A lysine interrupts the long, largely hydrophobic helical face of Bridging integrator 3, the target here. The starting design, an 83-residue minibinder, lays two helices along this face and meets the lysine with an aspartate. All structures are predictions, and each effect is judged from a computed rating of the interface, with nothing measured at the bench.

Target sequence: MSWIPFKIGQPKKQIVPKTVERDFEREYGKLQQLEEQTKRLQKDMKKSTDADLAMSKSAVKISLDLLSNPLCEQDQDFLNMVTALDMAMKRMDAFNQEKVNQIQKTVIEPLKRFGSVFPSLNMAVKRREQALQDYRRLQAKVEKYEEKEKTGPVLAKLHQGPILRPEKSCDLCRKTSRPRTSSSWMRCHGSTAAALTTSSPALSP

Starting binder sequence: MKLEELIELVIELFEVDKKLLKAQVRLFRRFEKRVEDGDPPDSDDEDEDEEDFKEIKKLLKLNSKLSSKILDILKEEEEEAES

The two are predicted to dock like this:
Amino acid sequence: MSWIPFKIGQPKKQIVPKTVERDFEREYGKLQQLEEQTKRLQKDMKKSTDADLAMSKSAVKISLDLLSNPLCEQDQDFLNMVTALDMAMKRMDAFNQEKVNQIQKTVIEPLKRFGSVFPSLNMAVKRREQALQDYRRLQAKVEKYEEKEKTGPVLAKLHQGPILRPEKSCDLCRKTSRPRTSSSWMRCHGSTAAALTTSSPALSP
Amino acid sequence: MKLEELIELVIELFEVDKKLLKAQVRLFRRFEKRVEDGDPPDSDDEDEDEEDFKEIKKLLKLNSKLSSKILDILKEEEEEAES
Repeated sequence: MSWIPFKIGQPKKQIVPKTVERDFEREYGKLQQLEEQTKRLQKDMKKSTDADLAMSKSAVKISLDLLSNPLCEQDQDFLNMVTALDMAMKRMDAFNQEKVNQIQKTVIEPLKRFGSVFPSLNMAVKRREQALQDYRRLQAKVEKYEEKEKTGPVLAKLHQGPILRPEKSCDLCRKTSRPRTSSSWMRCHGSTAAALTTSSPALSP
Repeated sequence: MKLEELIELVIELFEVDKKLLKAQVRLFRRFEKRVEDGDPPDSDDEDEDEEDFKEIKKLLKLNSKLSSKILDILKEEEEEAES
């Protein structure tokens, strides 16, 4: 594999290259933006649908109260006006109920499912960052012991070889800490995105 | 007289709701595409998202104003009919 062992000229460099760290930070930033957008979309869609239902329900109640007014028996013009008003309010309420039902099924429920994956993803990122910290602590320990061995004639702590083998610690941490692209995380949850896509054309009233 | 005003307000409310739904769907489709492609948002995408959120907020506010007007007029008619 590498031409030179660790202790001579082999770079003891970062096991995780800086380009991989930058790619991970960019991908994690995208996930954080998606999480925030999901929360904002869900909140705004729910606020919109709640307001529609509350308004039309109140309007129907008022028109029903007007139909109960004794003037409906005494004044034909009043009865005609209130009857037309009641029909319009009931029609507005029926439209709002169908619109909300469709939005609930085709947008809000999929957004909730998509949003429920972010806690798991955030925990995985935290585990990755913890493993990277642990790995870097171990790498720094190994470098410190190797430099002390290199200056060996000095007060050498010449017990046998460092317990920490950089290749083994590095490989284990690297395997655990290796960043995942956001596309692999998105593929795990692609069924949610597919449901959202197929739902959009069905929103036509 | 008040019936004509109510009908005009209801028509205006439907137009606001139509614009609101269009903005919400536009933002949702951009979100879907972002998720499916795995592409990072650039600064133009972020600006478009924020413009859509601002439009949604403005339209929700207008929806609330029109809804309140309709309910106020309905309540006023109810009170006049009871006196």

That salt bridge joins target Lys99 to binder Asp17. Every substitution below is in the binder, and each design is made from the running best and compared with it, beginning with the starting sequence.

The first design changes Glu32 to Asp. The glutamate rests against target Leu196 and Thr197 and hydrogen-bonds to the Thr197 backbone. The variant scores far below the start, and the model cannot place it reliably. Since the charge is unchanged, lost reach is a plausible cause in this arrangement.

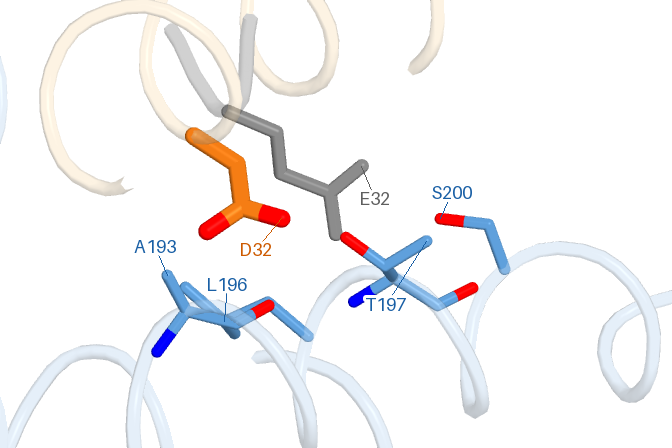
Glu32 to Asp near target Leu196 and Thr197, overlaid on the earlier pose, with the old side chain gray, the new one orange and target residues blue. The close-ups each come from a single predicted structure, whose polar contacts are dashed; the text follows the consensus of the predictions, so the two can differ.

Next come Asp17 to Glu, Phe28 to Ile and Asp39 to Asn. Asp17 pairs with target Lys99 close to Asp52, Phe28 touches target Val107, Leu111 and Leu196, and Asp39, in the loop, has no consistent partner. Predicted affinity decreases sharply, leaving the binding geometry uncertain. Removing a ring from a hydrophobic patch may contribute, but the three effects cannot be separated.

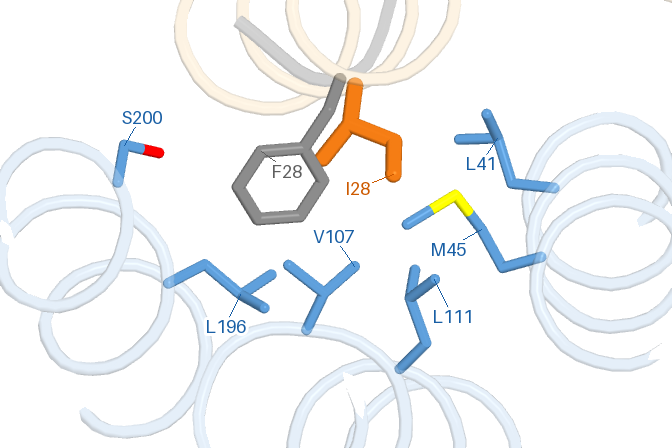
Phe28 to Ile on the earlier pose, with target Val107, Leu111 and Leu196.

Asn63 to Tyr replaces a side chain on the second helix that hydrogen-bonds to target Asp52. This is predicted to be very harmful, and no dependable complex emerges. The much longer tyrosine probably cannot fit where the small amide makes its bond.

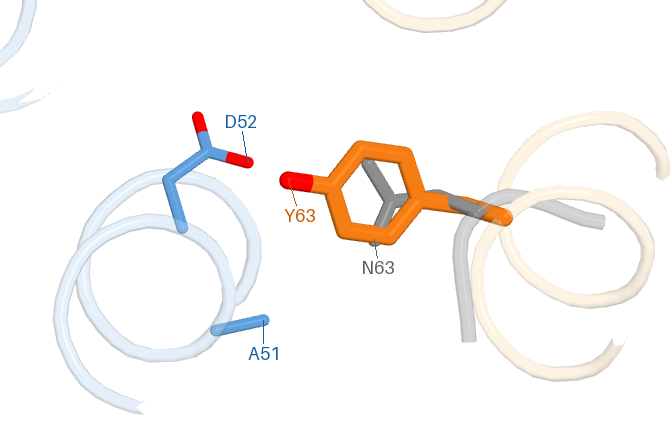
Asn63 to Tyr on the earlier pose, beside target Ala51 and Asp52.

Another design combines Phe31 to Leu, Glu32 to Asp and Pro40 to Leu. Phe31 nestles among target Leu34, Gln37, Thr38, Leu41 and Phe114, Glu32 meets target Leu196 and Thr197, and Pro40 touches target Lys30. The combination comes out far behind in the prediction, with no settled placement. Asp32 alone is already costly on this background, so we learn little about either leucine.

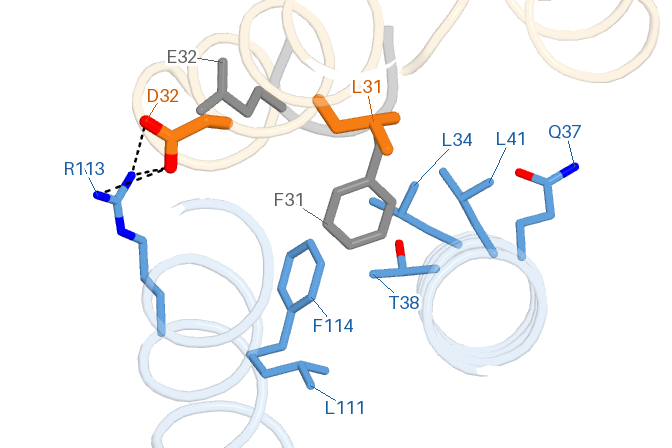
Phe31 to Leu and Glu32 to Asp, with target Leu34, Thr38, Leu41 and Phe114.

Leu6 to Phe, Phe28 to Tyr and Ile70 to Glu are tried together. Leu6 grazes target Leu85, Phe28 sits on the patch around target Val107, and Ile70 makes no lasting contact. The design scores below the running best, and its docking is uncertain. A hydroxyl or carboxylate near nonpolar surface could carry a desolvation cost, though no single substitution can be blamed.

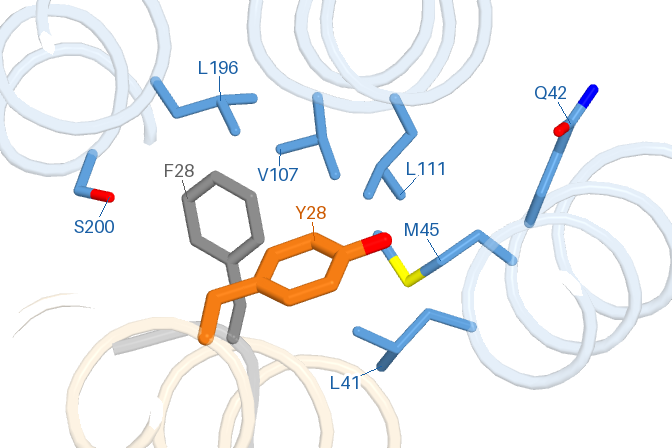
Phe28 to Tyr on the earlier pose, near target Met45, Val107 and Leu111.

Leu71 to Ile reshapes a side chain lying against target Met55, Ser58 and Ala59. The modelled interface deteriorates severely, and new contacts cannot be assigned. These residues are isomers, so shape is the likely issue: isoleucine branches nearer the backbone and may fit this surface poorly.

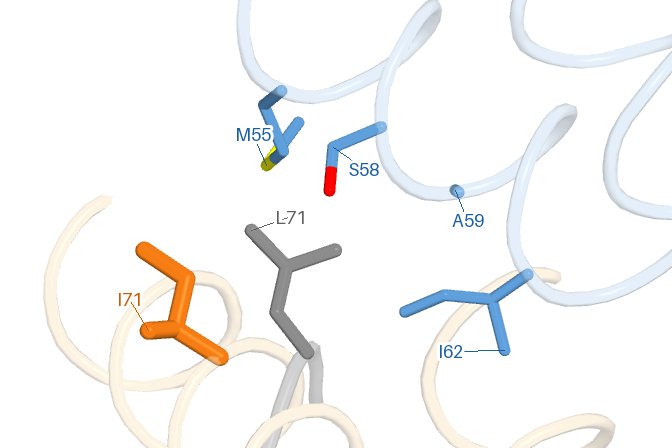
Leu71 to Ile among target Met55, Ser58, Ala59 and Ile62.

On the first helix, Val10 to Met lengthens a residue that touches target Met92. A large decrease in predicted affinity follows, without a trustworthy structure. Perhaps the space beside Met92 accommodates only a compact side chain.

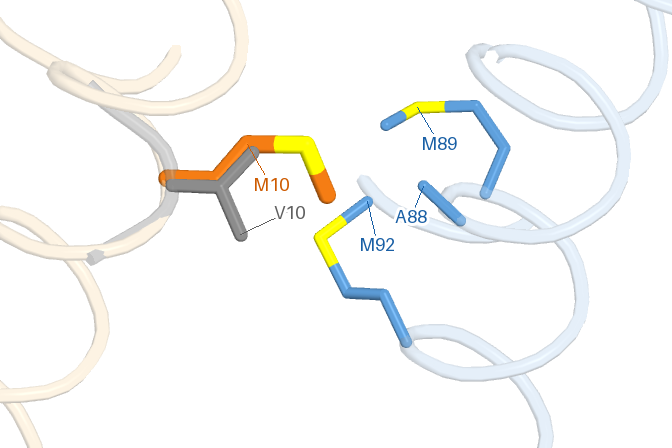
Val10 to Met on the earlier pose, facing target Ala88, Met89 and Met92.

The next design carries Phe14 to Val, Phe53 to Asp and Ser67 to Thr. Phe14 contacts target Met92 and Phe95, Phe53 covers target Gln37, Arg40 and Leu41, and Ser67 meets target Met55. It scores far below the running best and finds no convincing orientation. Losing two aromatic rings probably strips away much buried surface, although the threonine may also matter.

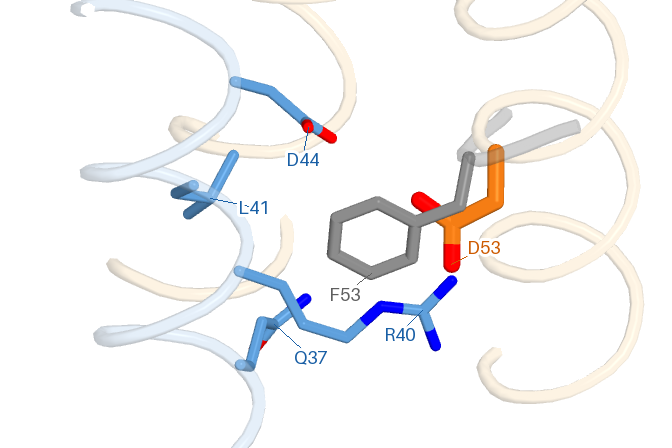
Phe53 to Asp on the earlier pose, with target Gln37, Arg40, Leu41 and Asp44.

Leu3 to Ile, Gln24 to Leu and Pro40 to Leu also arrive as a set. Leu3 lies on target Met81 and Leu85, Gln24 on target Met45, and Pro40 on target Lys30. Predicted affinity increases greatly, and all three are carried forward in the new running best.

The binder shifts on the target. Ile3 adds target Ala84, Leu24 reaches target Ile103 and Val107 as well as Met45, and Leu40 meets target Glu27 and Trp185. Binder Leu13 gains target Met92, while Asp17 settles against target Phe95 and Lys99, away from the like charge of Asp52. Binder Leu27 and Asp49 lose their contacts with target Leu41 and Gln37, respectively. Replacing a polar amide with leucine in hydrophobic surroundings is an attractive explanation, but no design isolates it.

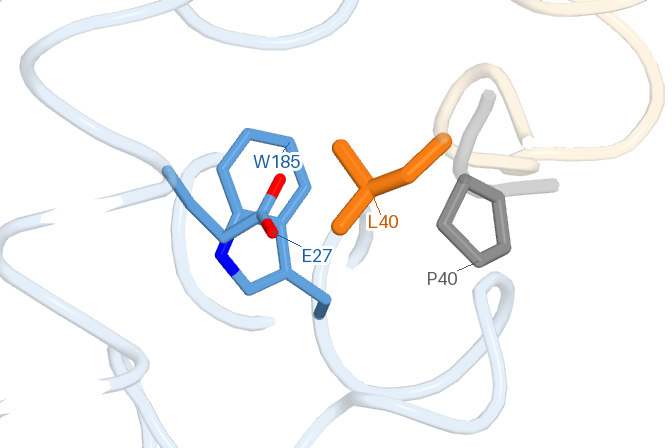
Pro40 to Leu near target Glu27 and Trp185, with the old binder overlaid on the new pose.

On this background come Val10 to Thr, Leu24 to Phe and Glu82 to Arg. Val10 touches target Met92, Leu24 fits among target Met45, Ile103 and Val107, and Glu82 only brushes target Asn69. The set is predicted to be strongly harmful, and the complex is poorly defined. Polarity at position 10 or crowding at 24 could each be responsible.

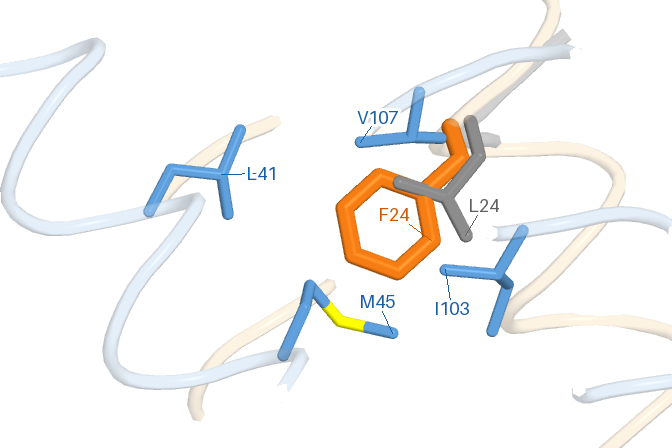
Leu24 to Phe amid target Leu41, Met45, Ile103 and Val107.

Glu32 to Asp is now tried in the shifted binder, where the glutamate has no regular target partner. It is predicted to be harmless, scoring about level with the running best, and is not kept. The binder moves again: Asp32 hydrogen-bonds to target Ser191 and the backbone of Thr192 and Ala193, while Leu24 loses target Ile103 and Leu40 loses target Trp185. Gains and losses may cancel, and the cost of shortening this residue seems to depend on what it already holds.

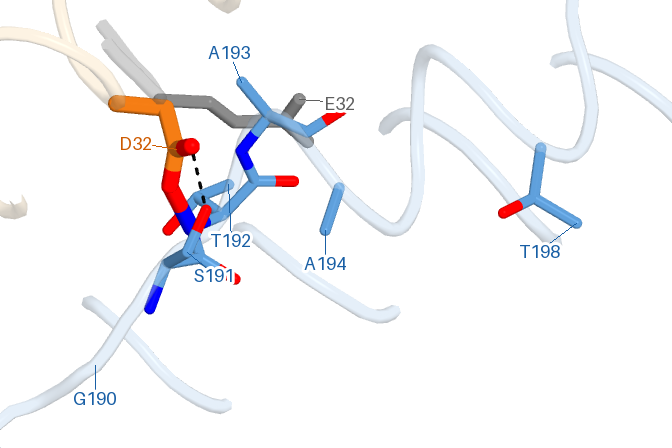
Glu32 to Asp beside target Ser191, Thr192 and Ala193.

Asp37 to Glu, Leu40 to Ala and Phe53 to Leu follow. Asp37 skims target Ser183, Leu40 contacts target Glu27 and Trp185, and Phe53 rests on target Gln37 and Leu41. In the prediction this design comes out far behind. With the binder repositioned, Glu37 has no stable partner, Ala40 touches target Trp3, Leu53 hardly reaches the ring's former neighbours, and Ile3 loses target Ala84. Thinner packing at positions 40 and 53 is a reasonable guess.

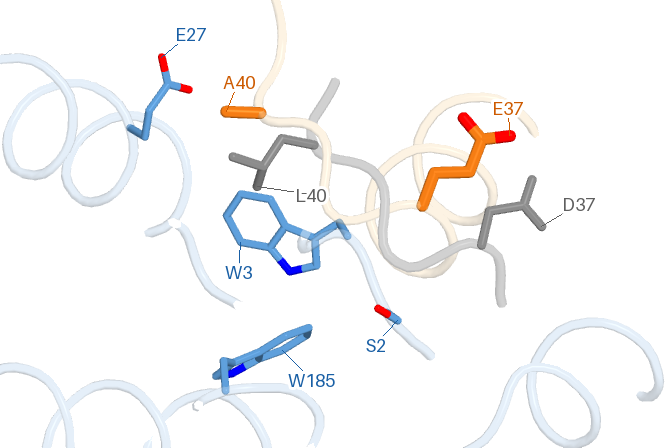
Leu40 to Ala and Asp37 to Glu, with target Ser2, Trp3, Glu27 and Trp185.

Another combination is Leu20 to Gly, Leu27 to Ile and Phe53 to Ser. Leu20 lightly touches target Lys99, Leu27 now lacks a persistent contact, and Phe53 lies on target Gln37 and Leu41. The modelled interface deteriorates drastically, with no reliable geometry to inspect. Glycine may destabilize the first helix, and serine would cover little of the surface the ring occupies.

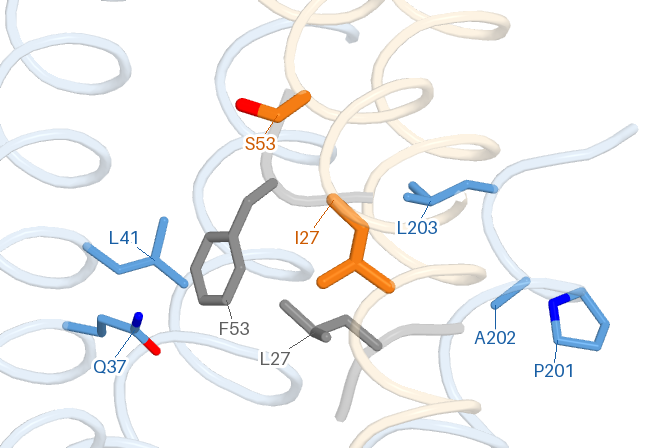
Phe53 to Ser and Leu27 to Ile, with target Gln37, Leu41 and Pro201 through Leu203.

Val35 to Phe alters a residue near the end of the first helix that currently has no firm target contact. The modelled interface improves, and this design becomes the running best. Phe35 lies against target Phe114, while Ile3 gives up target Ala84 and Leu40 gives up target Trp185. The ring probably spans a gap that valine cannot in the shifted binder, adding aromatic packing that outweighs those losses.

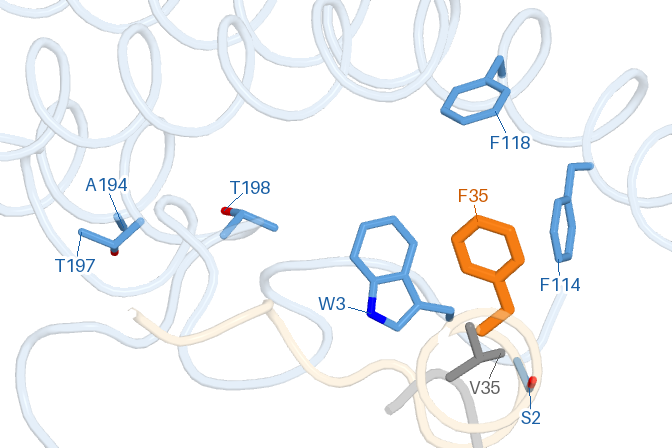
Val35 to Phe near target Trp3, Phe114 and Phe118.

Phe53 to Trp enlarges the ring seated on target Leu34, Gln37 and Leu41. Predicted affinity decreases steeply, so phenylalanine stays. Trp53 contacts target Arg40 instead, and binder Glu46 loses its packing and salt bridge with target Lys30. The indole appears too bulky for the original seat.

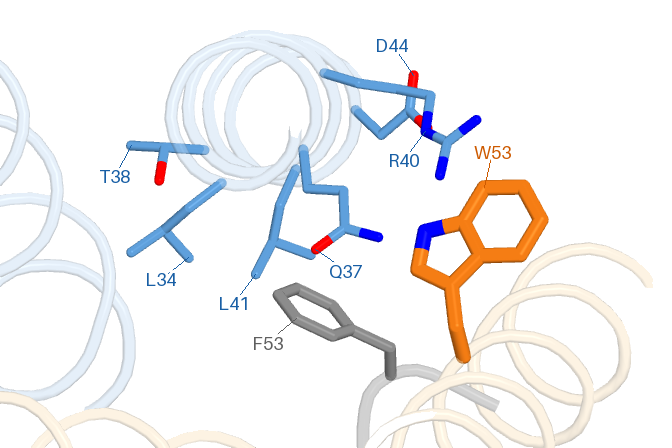
Phe53 to Trp with target Leu34, Gln37, Arg40 and Leu41.

The best design overall carries Leu3 to Ile, Gln24 to Leu, Val35 to Phe and Pro40 to Leu. It scores far above the start, and its interface is predicted with confidence.

Final binder sequence: MKIEELIELVIELFEVDKKLLKALVRLFRRFEKRFEDGDLPDSDDEDEDEEDFKEIKKLLKLNSKLSSKILDILKEEEEEAES

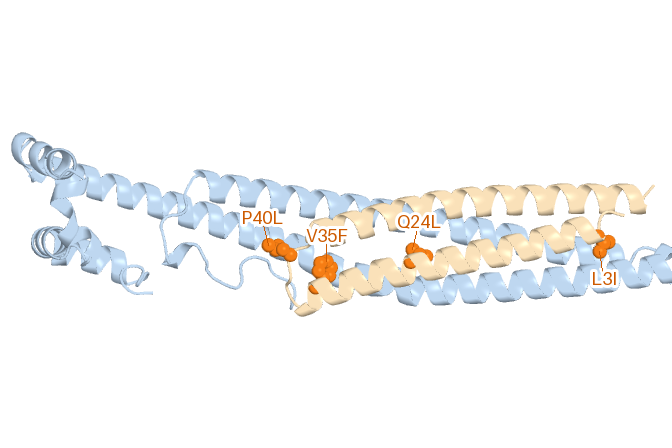
The whole final complex, with the target pale blue, the binder pale orange and the side chains that differ from the start as orange spheres.

Against this target, the predictions favor a long hydrophobic stripe of closely fitted side chains. On the binder's first helix, that means an aliphatic residue at 3 for target Met81 and Leu85, compact Val10 with Leu13 and Phe14 around target Met92, and Asp17 to pair with target Lys99. Further along, Leu24 and Phe28 cover target Leu41 and Val107, Phe31 meets target Leu34 and Thr38, and Glu32 ends up paired with target Arg113. Phe35 against target Phe114 is the only gain traced to a single substitution, and the preferences at 3, 14, 17, 24, 28 and 31 rest on contacts and combined changes.

On the second helix, the predictions favor phenylalanine at 53 for target Leu34, Gln37 and Leu41, and leucine at 71 for target Met55 and Ser58, with Leu74 continuing the stripe. They disfavor methionine at 10, tryptophan at 53, tyrosine at 63 and isoleucine at 71. Every design that shrinks an interface phenylalanine also scores far lower, though always alongside other substitutions. Extra bulk looks useful where there is a gap to close and is best avoided where a side chain already fits.